Designing a minibinder against a Parabacteroides sugar-binding domain

The binder covers a patch of strands and loops where aromatic and aliphatic side chains lie among exposed backbone groups and a few acidic residues. The patch belongs to a glycosyl hydrolase family 2 sugar binding domain-containing protein from Parabacteroides. All structures and binding effects here are computed, and none is measured.

Target: MSVKNHFITNCNPEDEIRIQATFEANGRTPWLWNPETGERTPYPVSSGSTLQIDLGPAASKLIVFEETKGAKISIPALPLQSSSPVELNGWTVRMAHVNGESAKRELDTLVDFSANPETQSFSGDLYYEKTVDNAAGFNYLDLGKVYGVSEVTLNGEKLGCKWYGNRVYQLPEHLAKAPVKSLQIKITTTVGNYLKGTPENKIGQAWTHHQKWAPTGMLGPVKLM

Starting binder: MNDEYLFHNYFLFALALLRIAEYRGGKPSPKVLRKARQLLFNSGFFPAGIPENVRKLLRRYFD

The two are predicted to dock like this:
């Protein structure tokens, strides 16, 4: 079975793009593939075989033109909307260093840990925690800017991992309705900053001495939406 | 590091190659696997911290 695929990337690190692109469909229909999960959803057509493609900063989409004969097609889900977004401030962060050390911090403002000499050599897991009262009626949690792999646990339920693109988590209905939301957000880093900051490790120094400190942490703004 | 914001796209492209090959007939060819491995290496991403479903896909073809 023949398919045509298009992996499309926005190389702009700051701005989203919106393009219209016309493809040779030859009786096929466009599908959006998620390379991580293997899930496929029909992609809307503006006119004929012309697609509107929106891409956030540094984001990509995999669009595949599939034959529709014998294939199942799901209708795309529309995003749910809440009323006004609520920004979440004031976080407790546990910094679990790869060297075995652990430290807690109270952050009024989210920070890039690589920007402070006292924390710039950190590598490991960061556990951001916050409980939000009067929090019923929000359908999305948007982490904003994140450097690392993010995992969200809400009221003890895992919502999955994200490691690129927007860090927006759709909340299941029972969690969206929950009047109190207890959040744990785990950010996992690479080990690069630890190696760069360990002068006695000659091999690590050889690998990292030309590198800049990698940005680290969840910078937000974090919003319920 | 000016291009780090793009490294995840090499990783995604490697996954896309694997998914497309599976859709077409089951197994990626050795040529596809070599290209996916090169893209994974160029991405700089390591298995630790990668979601389990992605880790399972990679283990199917790379040890």
């Amino acid at each position: 079975m023949s398919v045509k695929n298009h992996f499309i990337t926005n190389c702009n690190p700051e701005d989203e793009i919106r393009i219209q692109a016309t493809f040779e469909a030859n009786g096929r229909t466009p599908w959006l593939w998620n390379p991580e999960t293997g899930e496929r959803t029909p992609y809307p057509v503006s006119s004929g075989s012309t697609l509107q493609i929106d891409l956030g900063p540094a984001a990509s989409k995999l669009i595949v033109f599939e034959e529709t004969k014998g294939a199942k097609i799901s209708i795309p889900a529309l995003p749910l909307q809440s009323s006004s977004p609520v920004e979440l401030n004031g976080w407790t962060v546990r910094m679990a260093h790869v060297n075995g050390e652990s430290a807690k911090r109270e952050l009024d403002t989210l920070v890039d840990f690589s920007a402070n000499p006292e924390t710039q050599s950190f590598s490991g897991d960061l556990y951001y925690e916050k409980t939000v009262d009067n929090a019923a009626g929000f359908n999305y949690l948007d982490l904003g800017k994140v450097y690392g792999v993010s995992e969200v646990t809400l009221n003890g339920e895992k919502l999955g991992c994200k490691w690129y693109g927007n860090r927006v988590y759709q909340l299941p209905e029972h969690l969206a309705k929950a009047p109190v939301k207890s959040l744990q957000i785990k950010i996992t880093t690479t080990v690069g900053n630890y190696l760069k900051g360990t002068p006695e490790n000659k091999i690590g120094q050889a690998w990292t001495h030309h590198q800049k400190w990698a940005p680290t942490g969840m910078l937000g703004p974090v919003k319920l939406m | 590091m000016n291009d780090e914001y793009l490294f995840h796209n090499y990783f995604l492209f490697a996954l896309a190659l694997l998914r497309i090959a599976e859709y077409r007939g089951g197994k990626p060819s050795p040529k596809v696997l070599r290209k996916a491995r090169q893209l994974l290496f160029n991405s700089g991403f390591f298995p630790a911290g990668i979601p389990e479903n992605v880790r399972k896909l990679l283990r199917r073809y790379f040890d």

The 63-residue binder makes most of its contacts through its first helix. Each design applies substitutions to the working design, the best so far, and is compared with it.

Problem: What does L6A+F13N+Y23M do? In the first helix, Leu6 touches target Cys11 and Ala58, Phe13 meets target Phe7, and Tyr23 lies against target Val3 and Trp33 while hydrogen-bonding to Glu66.

Solution: This design is expected to reduce affinity and is dropped. No reliable pose emerges, but shrinking three hydrophobic anchors plausibly loosens the helix.

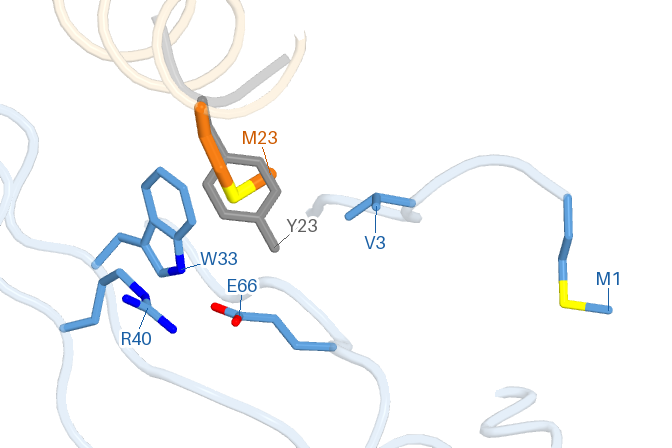
Y23M near target Val3, Trp33 and Glu66, with the old side chain gray, the new one orange and target residues blue. Each close-up shows one of several predicted models, with close polar atoms joined by dashes; the discussion ignores those that don't recur across predictions.

Problem: How does Y5W+L15R+V54Y fare? Tyr5 touches target Pro13, Leu15 covers target Pro35 and Glu36, and Val54, in the third helix, also meets that glutamate.

Solution: Reduced affinity is expected, so the start stands. The binder's placement is uncertain, though all three replacements are larger and may crowd the interface.

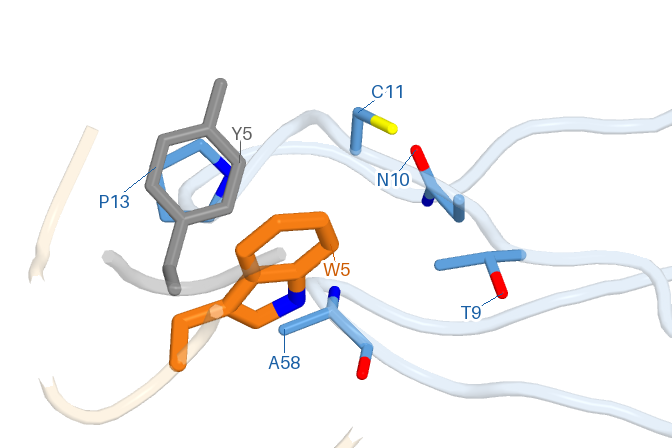
Y5W near target Cys11, Pro13 and Ala58.

Problem: What follows from H8Y+R19Y+F45Y? His8 hydrogen-bonds to target Ala58's backbone beside Trp163 and Tyr164. Arg19 bonds to the backbone of target Pro35 and Glu36, and loop residue Phe45 grazes target Trp163.

Solution: The set is expected to reduce affinity sharply and is discarded. The complex is poorly defined, but tyrosine probably cannot reproduce either residue's backbone hydrogen bonds.

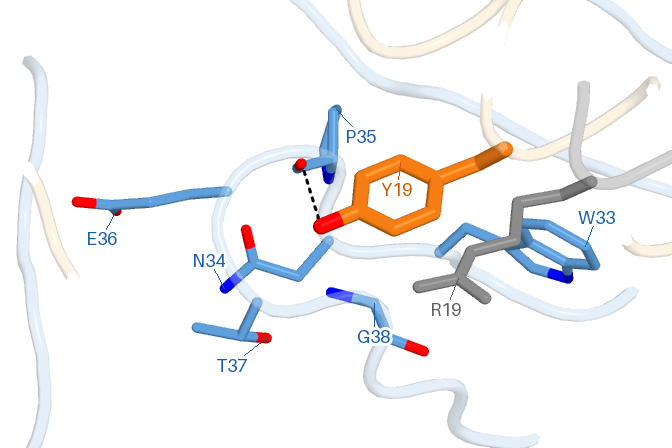
R19Y beside target Trp33, Pro35 and Glu36.

Problem: What about Y5N+F11L+V54R, where the old residues touch target Pro13, Trp163 and Glu36, respectively?

Solution: Affinity is expected to stay about level, and nothing is adopted. Asn5 meets target Tyr147, Leu11 still touches target Trp163, and Arg54 forms a salt bridge with target Glu36. Gains and losses may cancel.

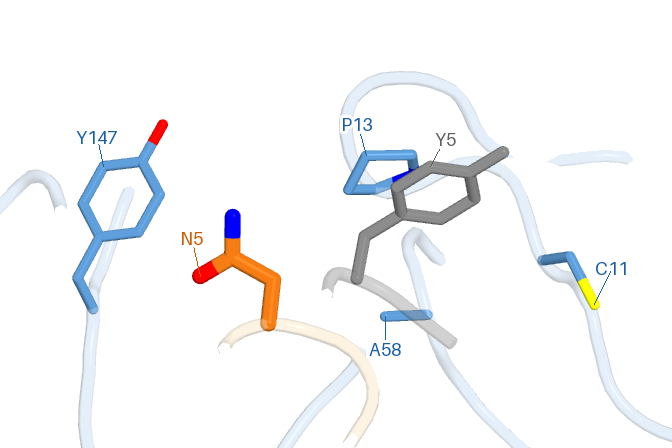
Y5N near target Pro13 and Tyr147.

Problem: How does H8Y+N9T compare? Both His8 and Asn9 hydrogen-bond to target Ala58's backbone, and Asn9 also bonds to target Ser60 and touches Thr9.

Solution: The pair is expected to reduce affinity and is set aside. There is no dependable pose, but these bonds likely need the original side chains' reach and geometry.

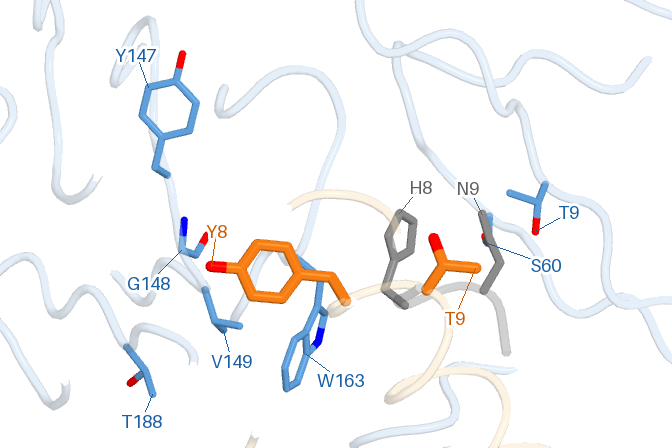
H8Y+N9T near target Thr9, Ser60 and Trp163.

Problem: What comes of F13K+Y23R+V54F? Phe13 rests on target Phe7, Tyr23 on target Val3 and Trp33, and Val54 on target Glu36.

Solution: A reduction in affinity is expected, leaving the start in place. The pose is unresolved, though swapping two aromatic rings for charged chains may cost hydrophobic contact.

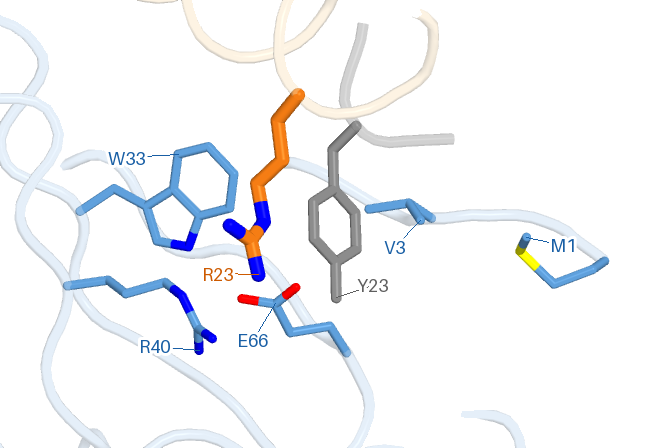
Y23R near target Val3, Trp33 and Glu66.

Problem: What does H8K+I20N do? His8 sits among target Ala58, Trp163 and Tyr164, while Ile20 touches target Asn5 and Trp33.

Solution: Expected affinity is greatly reduced, and neither substitution stays. No trustworthy pose results. Lysine may fit the aromatic recess badly, and asparagine offers little nonpolar surface.

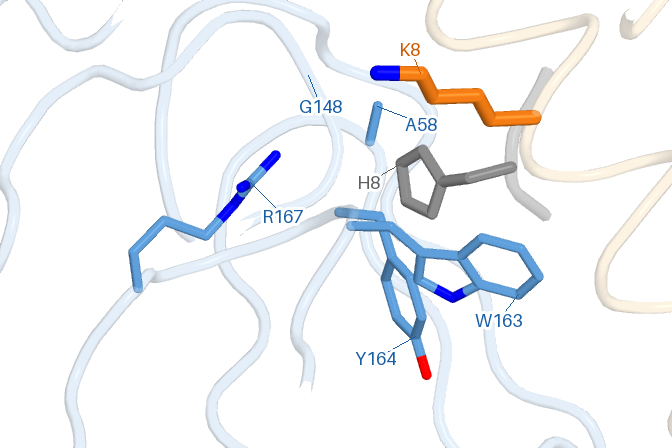
H8K near target Ala58, Trp163 and Tyr164.

Problem: And Y5P+L15R+G49Y? Tyr5 meets target Pro13, Leu15 meets target Pro35 and Glu36, and loop residue Gly49 skims target Val149 and Thr188.

Solution: Little change in affinity is expected, so the start remains. Tyr49 reaches target Val98 and Thr188, Arg15 keeps target Pro35, and Pro5 only brushes target Ala58. The loop's gain may offset losses elsewhere.

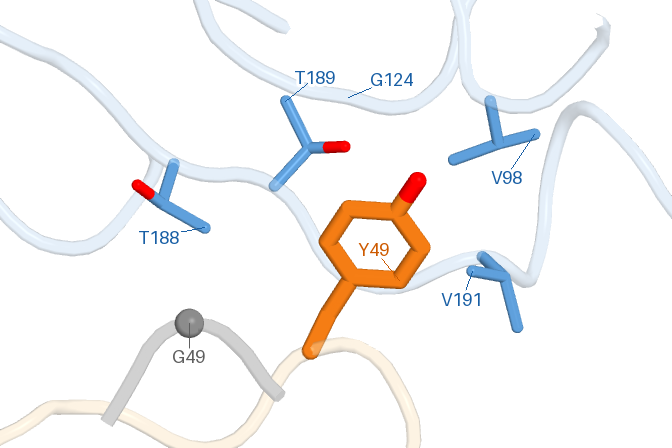
G49Y near target Val98 and Thr188, with the old binder laid onto the new pose.

Problem: How does Y5R+A16L fare? Tyr5 touches target Pro13, and Ala16 nestles against target Pro35 and Leu62.

Solution: This pair is expected to reduce affinity and is not kept. The placement is doubtful, but leucine may be too big for the space alanine fills.

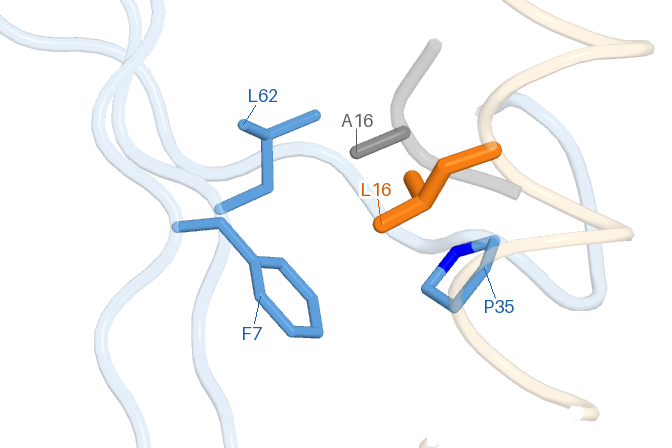
A16L facing target Phe7, Pro35 and Leu62.

Problem: What happens with F7R+G49P? Binder Phe7 has no lasting target contact, and Gly49 lies lightly against target Val149 and Thr188.

Solution: The pair is expected to enhance affinity and becomes the working design. Pro49 rests against target Val149 and Thr190, while Arg7 stays clear. Proline may add contact and stiffen the loop, although an indirect contribution from arginine remains possible.

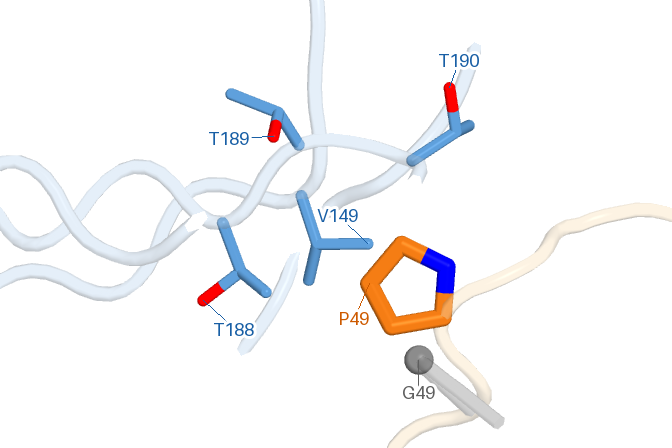
G49P near target Val149 and Thr190, with the old binder laid onto the new pose.

Problem: What does Y5Q+L12A+F13L do? Tyr5 now touches target Pro13 and Ala58, Leu12 spans target Phe7, Glu36, Trp163 and Tyr164, and Phe13 meets target Phe7.

Solution: A large reduction in affinity is expected, and the set is dropped. Gln5 meets target Ala58 and Tyr164, while Ala12 and Leu13 touch only target Phe7. Alanine probably leaves a central cavity.

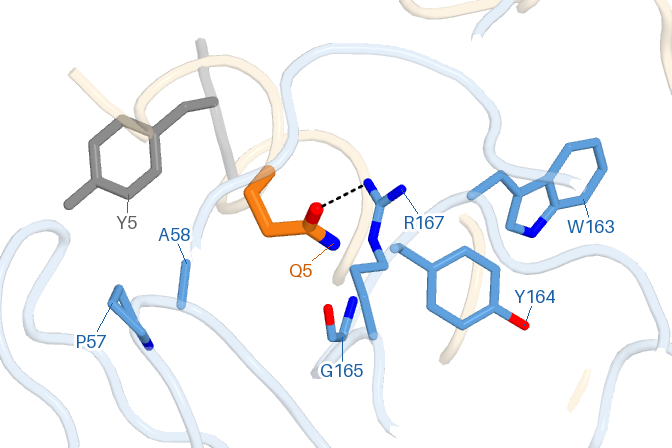
Y5Q near target Ala58 and Tyr164, with the old binder laid onto the new pose.

Problem: What about L12F+A16G+P47A? Leu12 occupies that central site, Ala16 touches target Phe7, Pro35 and Leu62, and loop residue Pro47 makes no regular contact.

Solution: The working design stays, as expected affinity hardly moves. Phe12 reaches target Phe7, Pro35, Ser60, Lys61 and Leu62, Gly16 nearly loses contact, and Ala47 makes none. The ring may use room that glycine frees.

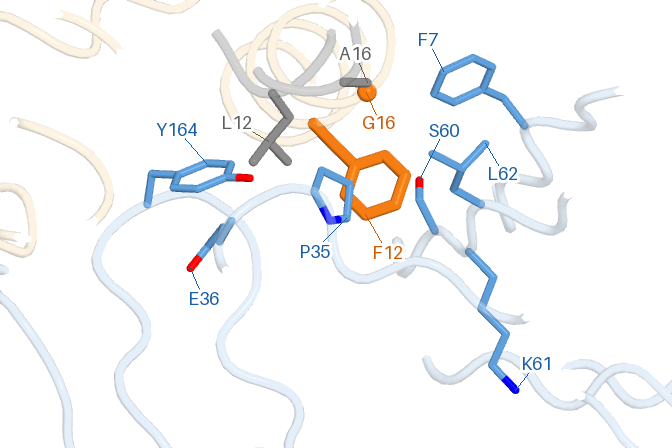
L12F+A16G near target Phe7, Pro35 and Leu62.

Problem: How does L12Y+N53R compare? Leu12 lies between target Phe7 and Trp163, and third-helix Asn53 hydrogen-bonds to target Glu36's backbone.

Solution: These substitutions are expected to reduce affinity and are discarded, despite a salt bridge from Arg53 to target Glu36. Tyr12 touches target Phe7, Pro35, Ser60 and Tyr164, while Ala16 loses target Leu62. With alanine still present, the ring may be crowded.

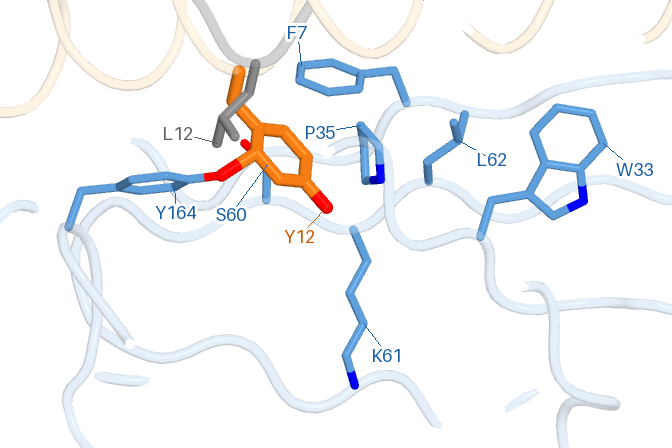
L12Y near target Phe7, Pro35, Ser60 and Tyr164.

Problem: What follows from Y5R+F13H+R24A? Tyr5 touches target Pro13 and Ala58, Phe13 meets target Phe7, and Arg24 hydrogen-bonds to target Val3's backbone.

Solution: Enhanced affinity is expected, and all three carry forward. Arg5 bonds to target Pro13's backbone and forms a salt bridge with Asp142, perhaps outweighing the bond Ala24 gives up. His13 keeps a ring against target Phe7. The result also suggests that A16L was the liability in Y5R+A16L.

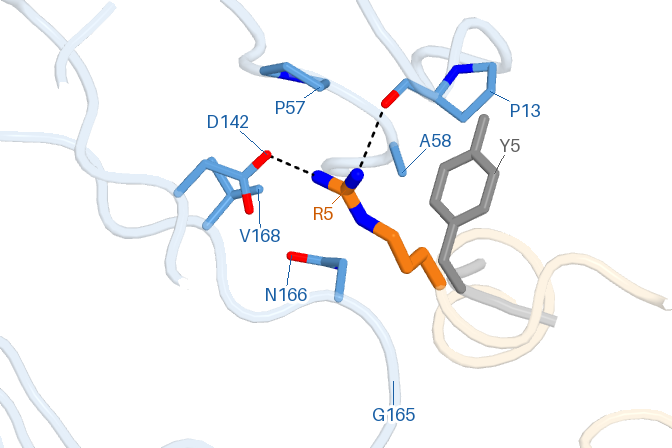
Y5R near target Pro13, Asp142 and Asn166, with the old binder laid onto the new pose.

Problem: What does D3H+I20T do? Asp3, early in the first helix, has no persistent contact, while Ile20 covers target Val3, Asn5, Trp33 and Val64.

Solution: The pair is expected to reduce affinity and is left behind. His3 touches target Pro13, and Thr20 hydrogen-bonds to target Asn5 but loses both valines. That thinner hydrophobic contact may be responsible, as may the loss of Arg5's salt bridge.

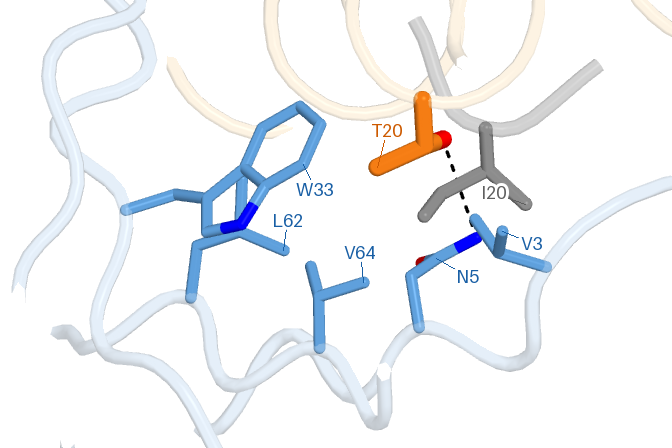
I20T among target Val3, Asn5, Trp33 and Val64.

Problem: How does F11Y+L57Q fare? Phe11 touches target Trp163 and Tyr164, and third-helix Leu57 grazes target Pro35.

Solution: Affinity is expected to be much the same, so neither is retained. Tyr11 keeps target Trp163 and hydrogen-bonds to Glu36, while Gln57 loses contact. The new bond may merely replace bonds to water.

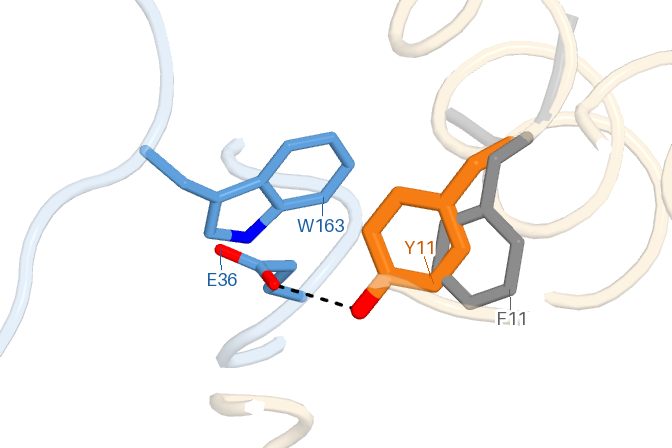
F11Y beside target Glu36 and Trp163, with the old binder laid onto the new pose.

Problem: What comes of F11V+P30E+P47D? Phe11 and Pro47 now both touch target Trp163 and Tyr164, while second-helix Pro30 stays clear of the target.

Solution: This set is expected to enhance affinity and is adopted. Val11 keeps target Trp163, Asp47 skims target Thr190 and Gln211, and Glu30 touches nothing. Arg5 switches its salt bridge to target Glu14. These contacts do not clearly explain the gain.

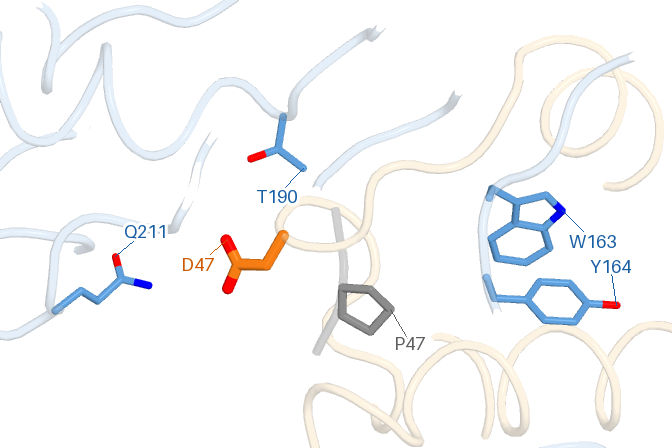
P47D near target Trp163, Tyr164, Thr190 and Gln211.

That design is the best overall, with a confidently modelled interface and far higher expected affinity than the start. It carries Y5R+F7R+F11V+F13H+R24A+P30E+P47D+G49P.

Final binder: MNDERLRHNYVLHALALLRIAEYAGGKPSEKVLRKARQLLFNSGFFDAPIPENVRKLLRRYFD

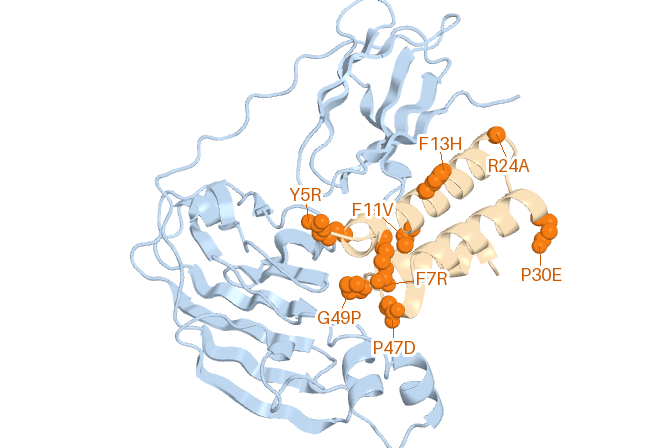
The final complex, with the target pale blue, the binder pale orange and side chains that differ from the start as orange spheres.

Since no substitution was tested alone, the lessons are inferences. The predictions favor a first helix anchored by hydrogen bonds from His8 and Asn9 to target Ala58's backbone, and from Arg19 to the backbone of target Pro35 and Glu36. Around these they favor hydrophobic cover: Leu6 on target Cys11, Leu12 on target Phe7 and Tyr164, and Ile20 and Tyr23 on target Trp33. Position 13 appears to need a flat ring against target Phe7, and position 16 a small side chain.

At the edges, the predictions favor Arg5 near the target's acidic residues and Pro49 against target Thr190, while position 11 tolerates various hydrophobic side chains beside target Trp163. They argue against replacing His8, shrinking Leu12 to alanine, enlarging Ala16, making position 20 polar, removing the ring at 23 or putting an aromatic at 54. Designs that add a salt bridge or side-chain hydrogen bond to target Glu36 show no predicted gain.